Engineer: The target is a YolD-like family protein from Staphylococcus: PFKTITEQFERINQYIEDQNKVEKSKLSDEQLDMLDNVVQYKIYKNEQADIEYWKNGYYFTQTAYIKEINSMKKTIVISNETGNEYIEIPIDDIKNIE

The starting nanobody is: EVQLVESGGGLVQAGDSLRLSCTASGRTSSSRYMAWFRQAPGKEREFVSVIFVEFGNTDYADSVRGRFSISADSAKNTVYLQMNSLKPEDTAVYYCAVIRSYLLLLSPSGESVDHWGQGTQVTVSS

Here is the predicted structure of the unmutated complex.
């Protein structure tokens, strides 16, 4: 499941954390416009997406379905295929969605 | 040039419903969202609702979720805001807007509103 794999990866990353951390890149307005179109399309079509995002100094790629935008938290809500597990990714942490 | 004309505002009592309309004239060439904002006396303009016209995806501010409904009629270049179960705190000038990007609107530094309407007053008395 989403949670277990992410937790194991975070433990490994703690051991190398100080040596390999990267700063979060900032998307331009044009990149945010493009991301906006992809997010709306994926929600509408309910198609699988590859979401590249920053977390605690590292970039990860998660394959998932985009379900909605949570405007209160400024996140996207993504799920596994069966729709029984959800995680939220801050919009500011997203680098790319395909 | 794009012009946005709101209508349907008025004075109503708490618990009543109103339907606002916003008709766009001119060319809205690059903007894919239509939205409603509102500004109460002495407060900053706040987001109410948005619709992605092409697909019909919608979103709402938490204060109106479940009570307000946004819809669009692309043949008439018109967006609607159905406001049910109105409360005195819904009293405001309601503005129609054309938005380039919703993610940009949500970002801390983003400016995404291409065009504003002139506004329509909604007053809800207790």
């Amino acid at each position: 499941p989403f949670k277990t794999i992410t937790e194991q990866f975070e433990r490994i990353n703690q051991y190398i954390e100080d040596q390999n951390k990267v700063e979060k890149s900032k998307l331009s307005d044009e990149q945010l416009d493009m991301l906006d179109n992809v997010v709306q399309y994926k929600i509408y079509k309910n198609e699988q997406a590859d979401i590249e995002y920053w977390k605690n100094g590292y970039y990860f790629t998660q394959t998932a379905y985009i379900k909605e935008i949570n405007s209160m938290k400024k996140t996207i809500v993504i799920s596994n295929e069966t729709g029984n597990e959800y995680i939220e990714i801050p919009i500011d942490d997203i680098k790319n969605i395909e | 040039e794009v012009q946005l004309v709101e209508s349907g505002g008025g004075l109503v009592q708490a618990g009543d419903s109103l339907r606002l309309s916003c008709t766009a004239s001119g060319r809205t060439s690059s903007s894919r969202y239509m939205a409603w904002f509102r500004q109460a006396p002495g407060k900053e303009r706040e987001f109410v609702s948005v619709i992605f016209v092409e697909f019909g995806n919608t979103d709402y501010a938490d204060s109106v979720r479940g009570r307000f409904s946004i819809s669009a009629d692309s043949a008439k270049n018109t967006v609607y805001l159905q406001m049910n179960s109105l409360k005195p705190e819904d009293t405001a000038v309601y503005y129609c807007a054309v938005i380039r990007s919703y993610l940009l609107l949500l970002s801390p530094s983003g400016e995404s509103v291409d065009h504003w309407g002139q506004g329509t007053q909604v007053t809800v008395s207790s």

Analyst: All structures and outcomes here are computed predictions, with no binding measured.

Engineer: Numbering each chain sequentially, what do Tyr33Ser, Asp59Gly and Ser101Tyr do to the nanobody?

Analyst: Predicted affinity falls, so the starting design remains the parent. The original residues hydrogen-bond to the target: Tyr33 to Asp36 and Gln40, Asp59 to Ser71, and Ser101 to Asp33. The variant cannot be placed reliably, and no single substitution can be blamed.

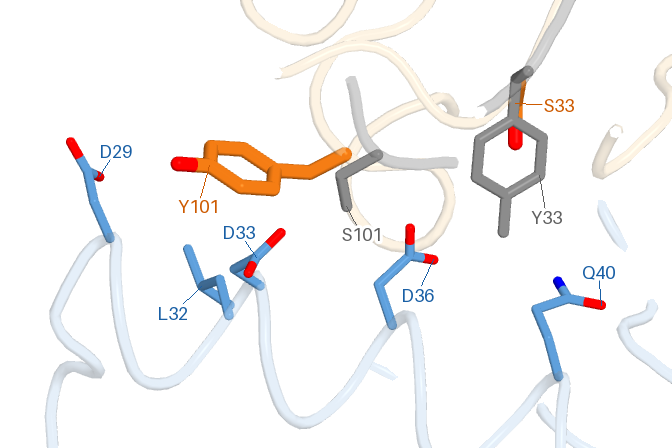
Ser101Tyr and Tyr33Ser near target Asp33, Asp36 and Gln40, with old side chains gray, new ones orange and target residues blue. Throughout, dashed lines are the polar contacts of just the one model drawn; some don't hold up in repeat predictions, and the text doesn't count them.

Engineer: What about Asp59Tyr with Leu106Val?

Analyst: Predicted affinity holds level, and the parent stays. Position 59 trades its hydrogen bond to target Ser71 for one to Gln40 and contact with Ile69. Val106 still meets target Ser71 but loses the backbone bond to Lys74, so the changes may cancel.

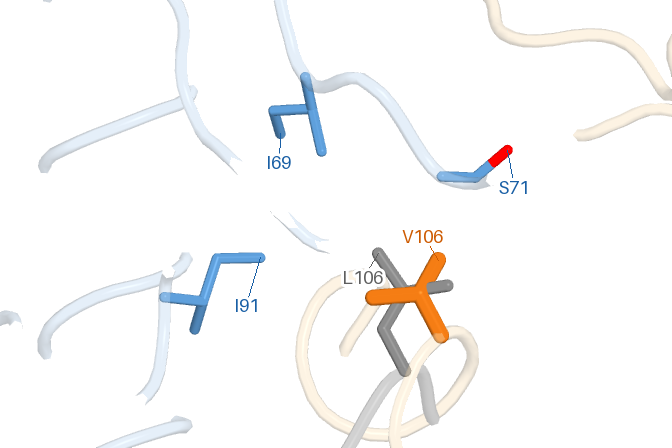
Leu106Val beside target Ile69, Ser71 and Ile91.

Engineer: And Leu106Trp?

Analyst: The calculation disfavors it. Tryptophan keeps leucine's contacts and leans against target Lys74, but binder Arg32 and Arg100 lose their bonds to target Asn37 and Asp33. The bulky ring may nudge the loops out of position.

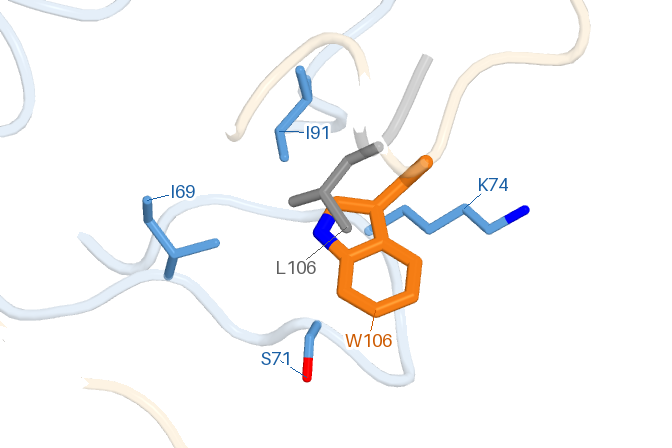
Leu106Trp beside target Ser71 and Lys74.

Engineer: How does Pro108Gln in CDR3 fare?

Analyst: It gives a predicted gain and becomes the parent. Proline only grazes target Asp92, and glutamine only grazes Lys74, so the contacts don't explain it. Removing proline's backbone constraint may let the loop settle.

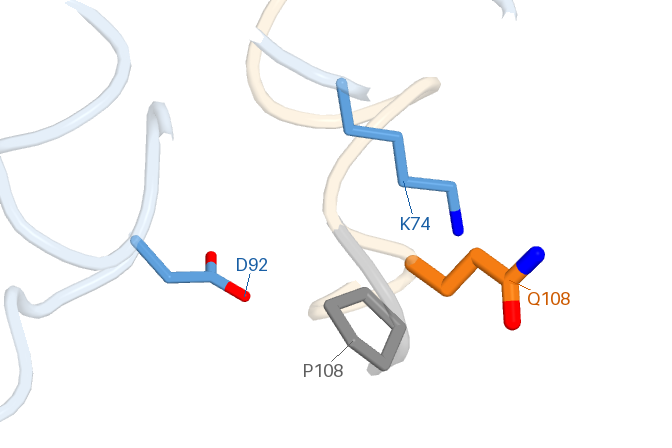
Pro108Gln near target Lys74 and Asp92.

Engineer: Next door, what does Ser107Leu do?

Analyst: Predicted affinity rises, and the substitution is carried forward. Serine hardly reaches target Leu32 and Asp92, whereas leucine rests against both and Ile91, probably burying a hydrophobic patch.

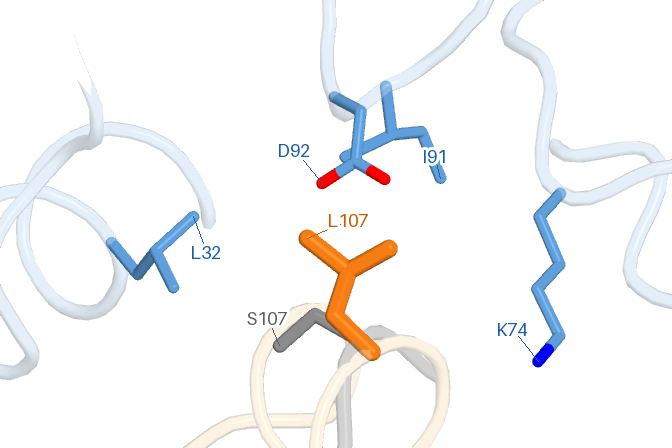
Ser107Leu among target Leu32, Ile91 and Asp92.

Engineer: Suppose we combine Tyr33Arg, Phe55Val and Ser101Asn.

Analyst: The design ties by the score and is set aside. Arg33 forms a salt bridge with target Asp36 but leaves Gln40, and Asn101 bonds to the backbone of target Leu32. Val55 retains target Tyr44 while losing Gln40 and Tyr41. New polar bonds may offset contacts lost here and elsewhere.

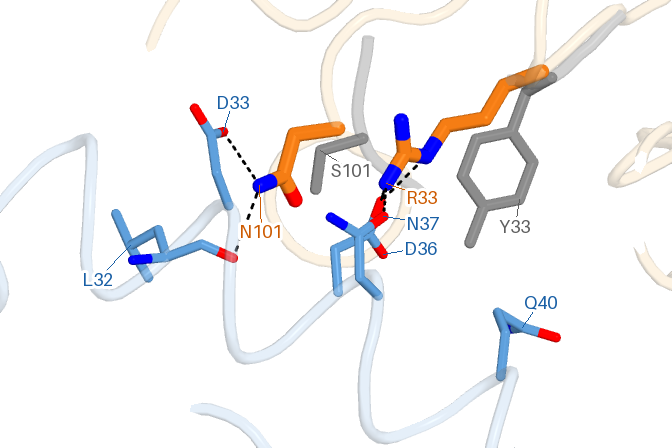
Tyr33Arg and Ser101Asn near target Leu32, Asp36 and Asn37.

Engineer: What happens with Leu107Phe?

Analyst: There is no predicted change, so leucine stays. The ring covers the same target patch and adds Lys74, suggesting that either hydrophobic side chain suffices.

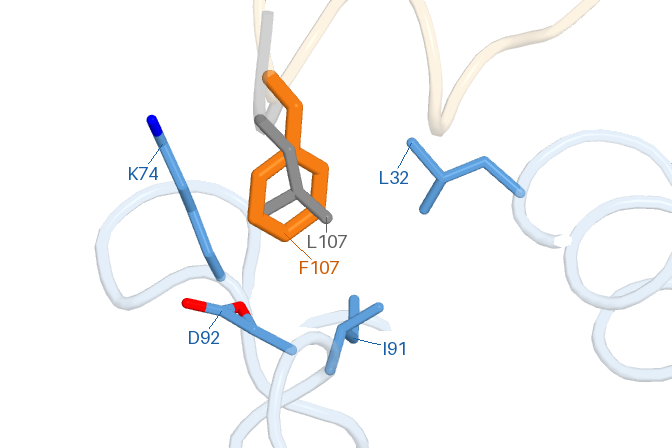
Leu107Phe among target Leu32, Lys74, Ile91 and Asp92.

Engineer: And reversing a CDR2 charge with Asp59Lys?

Analyst: That is predicted to diminish binding. Lysine gains a salt bridge to target Glu68 and a bond to Ile69's backbone, but gives up the Ser71 bond, while binder Asp62 leaves target Met72. The new charge pair apparently doesn't repay the rearrangement.

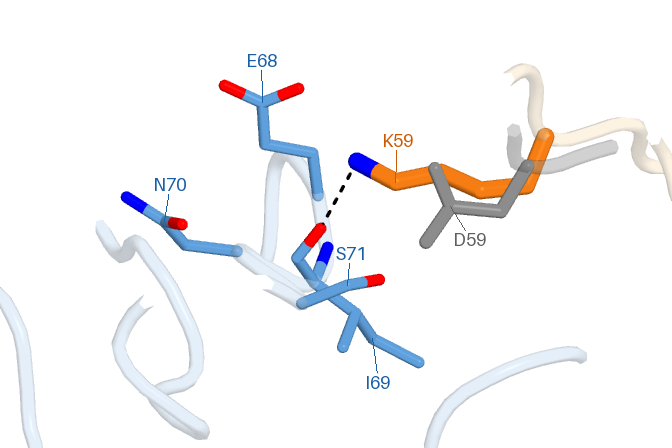
Asp59Lys near target Glu68, Ile69 and Ser71.

Engineer: How about Phe52Asn, Tyr102Pro and Leu107Ser?

Analyst: The predicted loss is large, and the nanobody shifts on the target. Asn52 scarcely reaches target Gln40, and Ser107 leaves the hydrophobic patch. Pro102, lacking an amide hydrogen, loses the backbone bond to target Asp36. Any of these could contribute.

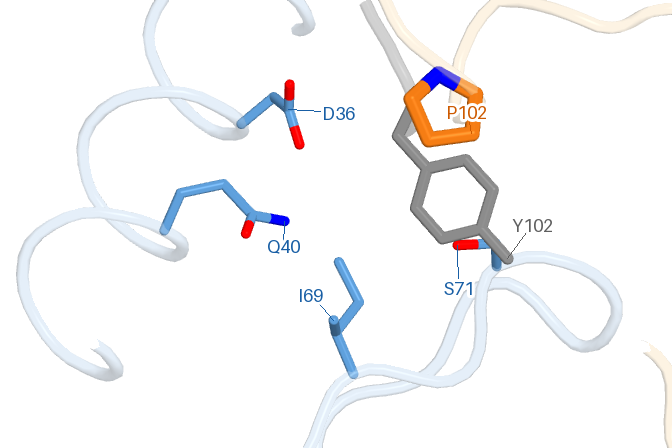
Tyr102Pro near target Asp36, Ile69 and Ser71.

Engineer: What does Tyr33Ser do alone?

Analyst: The calculation is indifferent, and the parent stands. Serine loses this CDR1 position's bonds to target Asp36 and Gln40, and binder Leu103 loses its backbone bond to that aspartate. Tyrosine looks well connected yet appears dispensable.

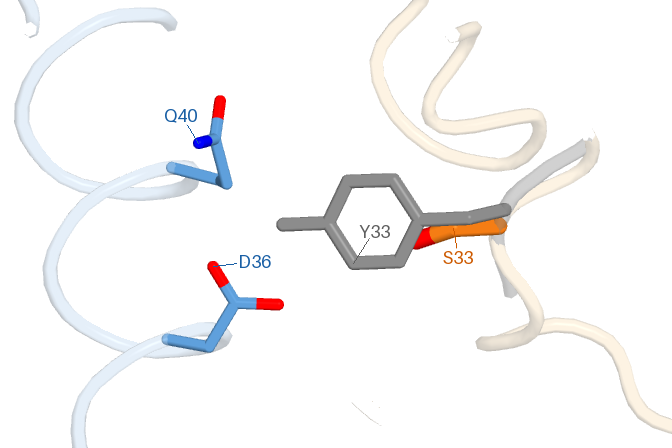
Tyr33Ser facing target Asp36 and Gln40.

Engineer: And Phe55Gly with Leu106Val?

Analyst: This design is inferior by the score. Glycine gives up the ring's packing against target Gln40, Tyr41 and Tyr44, while Val106 again loses the backbone bond to target Lys74. Valine appeared in a neutral design earlier, so the missing ring is the likelier cause, though it isn't isolated.

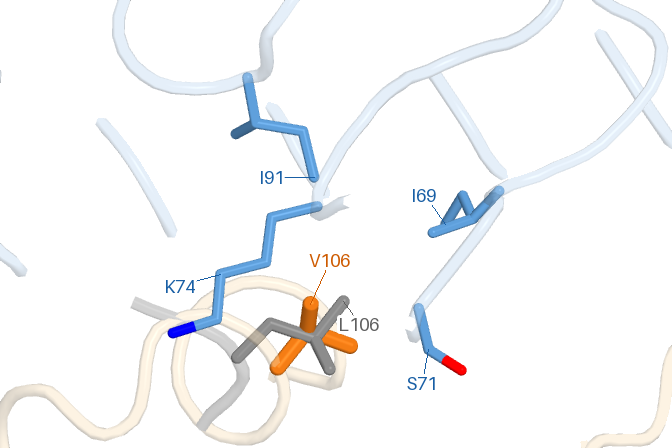
Leu106Val near target Ser71 and Lys74.

Engineer: What comes of Phe55Tyr with Leu104Arg?

Analyst: The pair is predicted to boost binding, and both enter the parent. Tyr55 keeps phenylalanine's contacts. Where leucine only touched target Asp29, Arg104 forms salt bridges with Asp29 and Asp33, although binder Arg100 loses its own bridge to the latter. A positive charge plausibly suits this acidic helix.

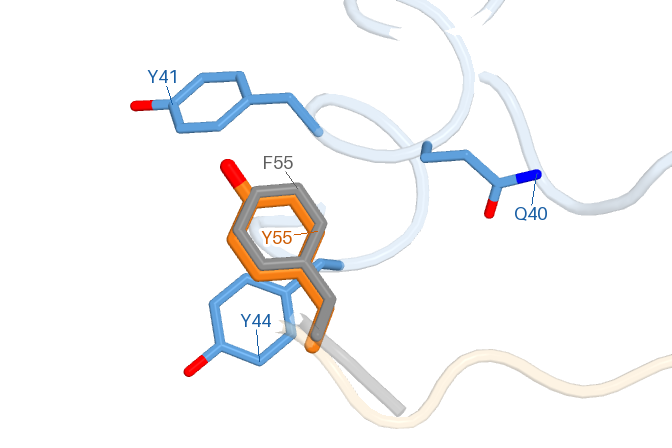
Phe55Tyr against target Gln40, Tyr41 and Tyr44.

Engineer: What about Tyr102Phe with Arg104Leu?

Analyst: Predicted affinity falls. Phe102 keeps the backbone bond to target Asp36 and the contact with Ile69. Leu104 forfeits arginine's salt bridges, while binder Arg100 regains its own. Either the lost charge or the lost hydroxyl could matter.

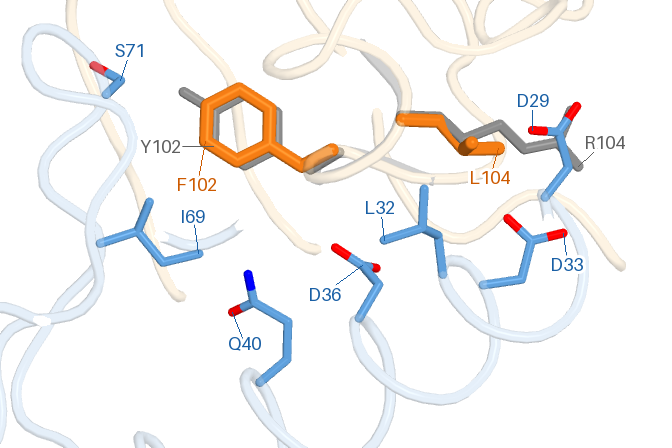
Tyr102Phe and Arg104Leu near target Asp29, Asp33, Asp36 and Ile69.

Engineer: And Arg32Lys in CDR1?

Analyst: It is level by the score, so arginine stays. Both long, positive side chains hydrogen-bond to target Asn37, and lysine's added packing there brings no evident benefit.

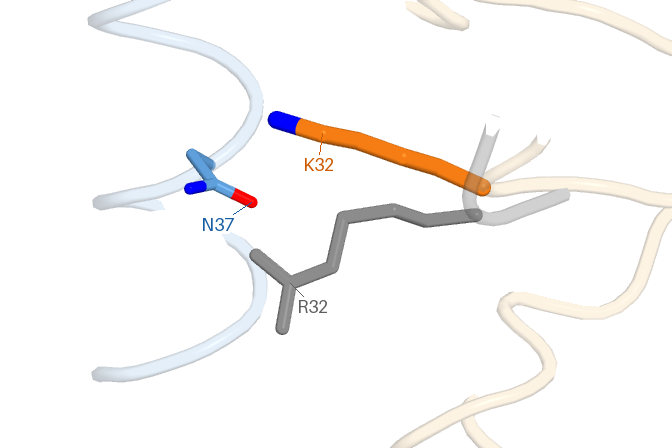
Arg32Lys beside target Asn37.

Engineer: How do Phe52His, Val53Leu and Arg104Leu fare together?

Analyst: Predicted affinity is about the same, and none is kept. His52 meets target Gln40 as phenylalanine does, and position 53 makes no lasting contact either way. Binder Arg100 again bridges to target Asp33 as Arg104's bridges vanish. So Arg104 may be less important than it looks, or the other substitutions compensate.

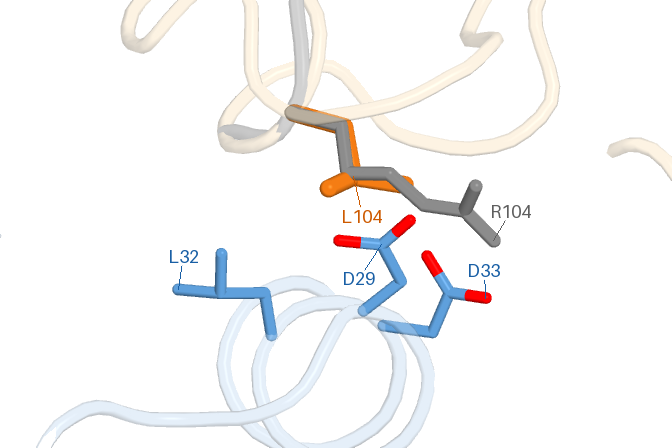
Arg104Leu near target Asp29, Leu32 and Asp33.

Engineer: What about Ser31Asp, Tyr33His and Phe52His?

Analyst: The calculation favors this design, which becomes the parent. His33 keeps the bond to target Asp36 and touches Gln40 without bonding to it. His52 stays against target Gln40, position 31 remains off the interface, and binder Arg32 adds packing with target Asn37. These modest changes don't clearly explain the gain.

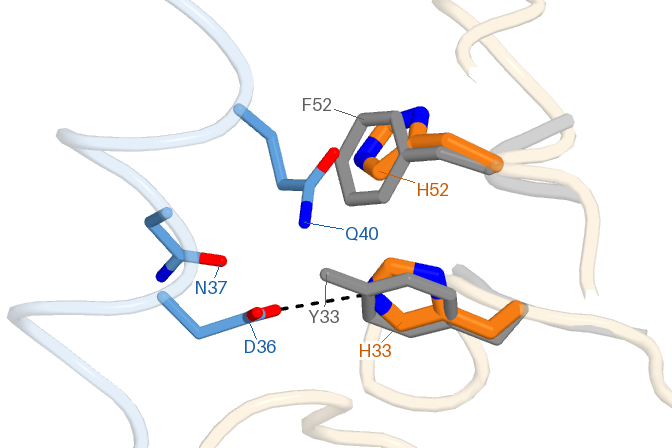
Tyr33His and Phe52His near target Asp36, Asn37 and Gln40.

Engineer: And Ser101Phe with Gly110Ser?

Analyst: Predicted affinity falls sharply. Phe101 lies against target Asp33 and Asp36 without serine's hydrogen bond, and binder Arg104 loses its bridge to target Asp29. A bulky nonpolar ring probably suits this acidic spot poorly, though Ser110, which makes no stable contact, could alter the loop.

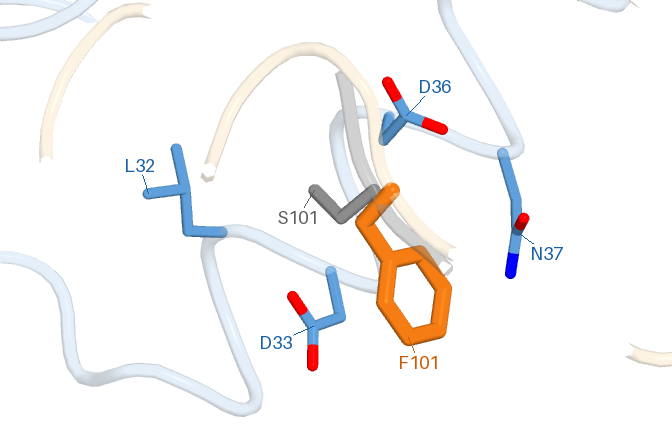
Ser101Phe against target Asp33 and Asp36.

Engineer: What does Tyr55Phe do?

Analyst: It leaves predicted binding essentially unchanged, and tyrosine stays. Either ring lies against target Gln40, Tyr41 and Tyr44. The hydroxyl seems unnecessary, which points to Leu104Arg as the source of the earlier paired gain.

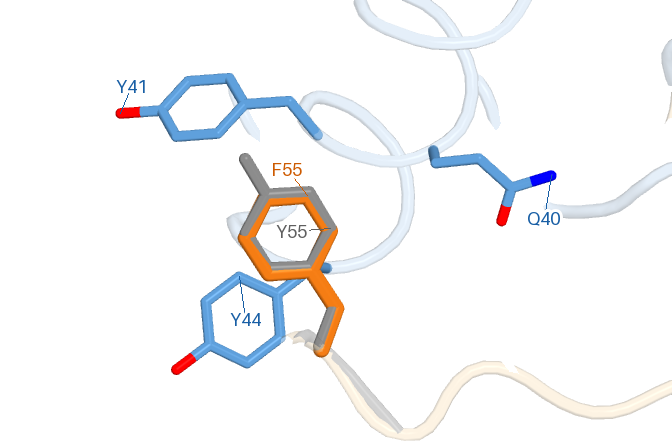
Tyr55Phe against target Gln40, Tyr41 and Tyr44.

Engineer: Which design is best overall?

Analyst: The one carrying Ser31Asp, Tyr33His, Phe52His, Phe55Tyr, Leu104Arg, Ser107Leu and Pro108Gln. It is far superior to the start by the score, with a confidently predicted interface. Its sequence is: EVQLVESGGGLVQAGDSLRLSCTASGRTSSDRHMAWFRQAPGKEREFVSVIHVEYGNTDYADSVRGRFSISADSAKNTVYLQMNSLKPEDTAVYYCAVIRSYLRLLLQSGESVDHWGQGTQVTVSS

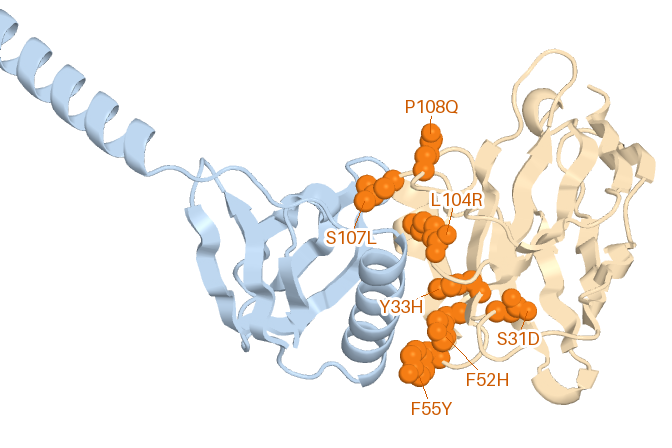
The whole final complex, with the target pale blue, the binder pale orange and substituted side chains as orange spheres.

Engineer: So what does this target want from a binder?

Analyst: The predictions favor a CDR3 that complements the target's acidic helix and the hydrophobic patch beside it. That means a small polar residue at 101, backbone bonds from 102 and 103 to target Asp36, and probably arginine at 104 facing target Asp29 and Asp33. Leucine or phenylalanine at 107 covers target Leu32 and Ile91, and glutamine is preferred to proline at 108.

In CDR2, they favor an aromatic ring at 55 against target Tyr41 and Tyr44, though valine is tolerated in one combination. Binder position 52 accepts phenylalanine or histidine, 32 accepts arginine or lysine, and 33 is permissive.

They disfavor tryptophan at 106 and lysine at 59. On the evidence of combined substitutions, they also argue against large rings at 101, proline at 102 and glycine at 55.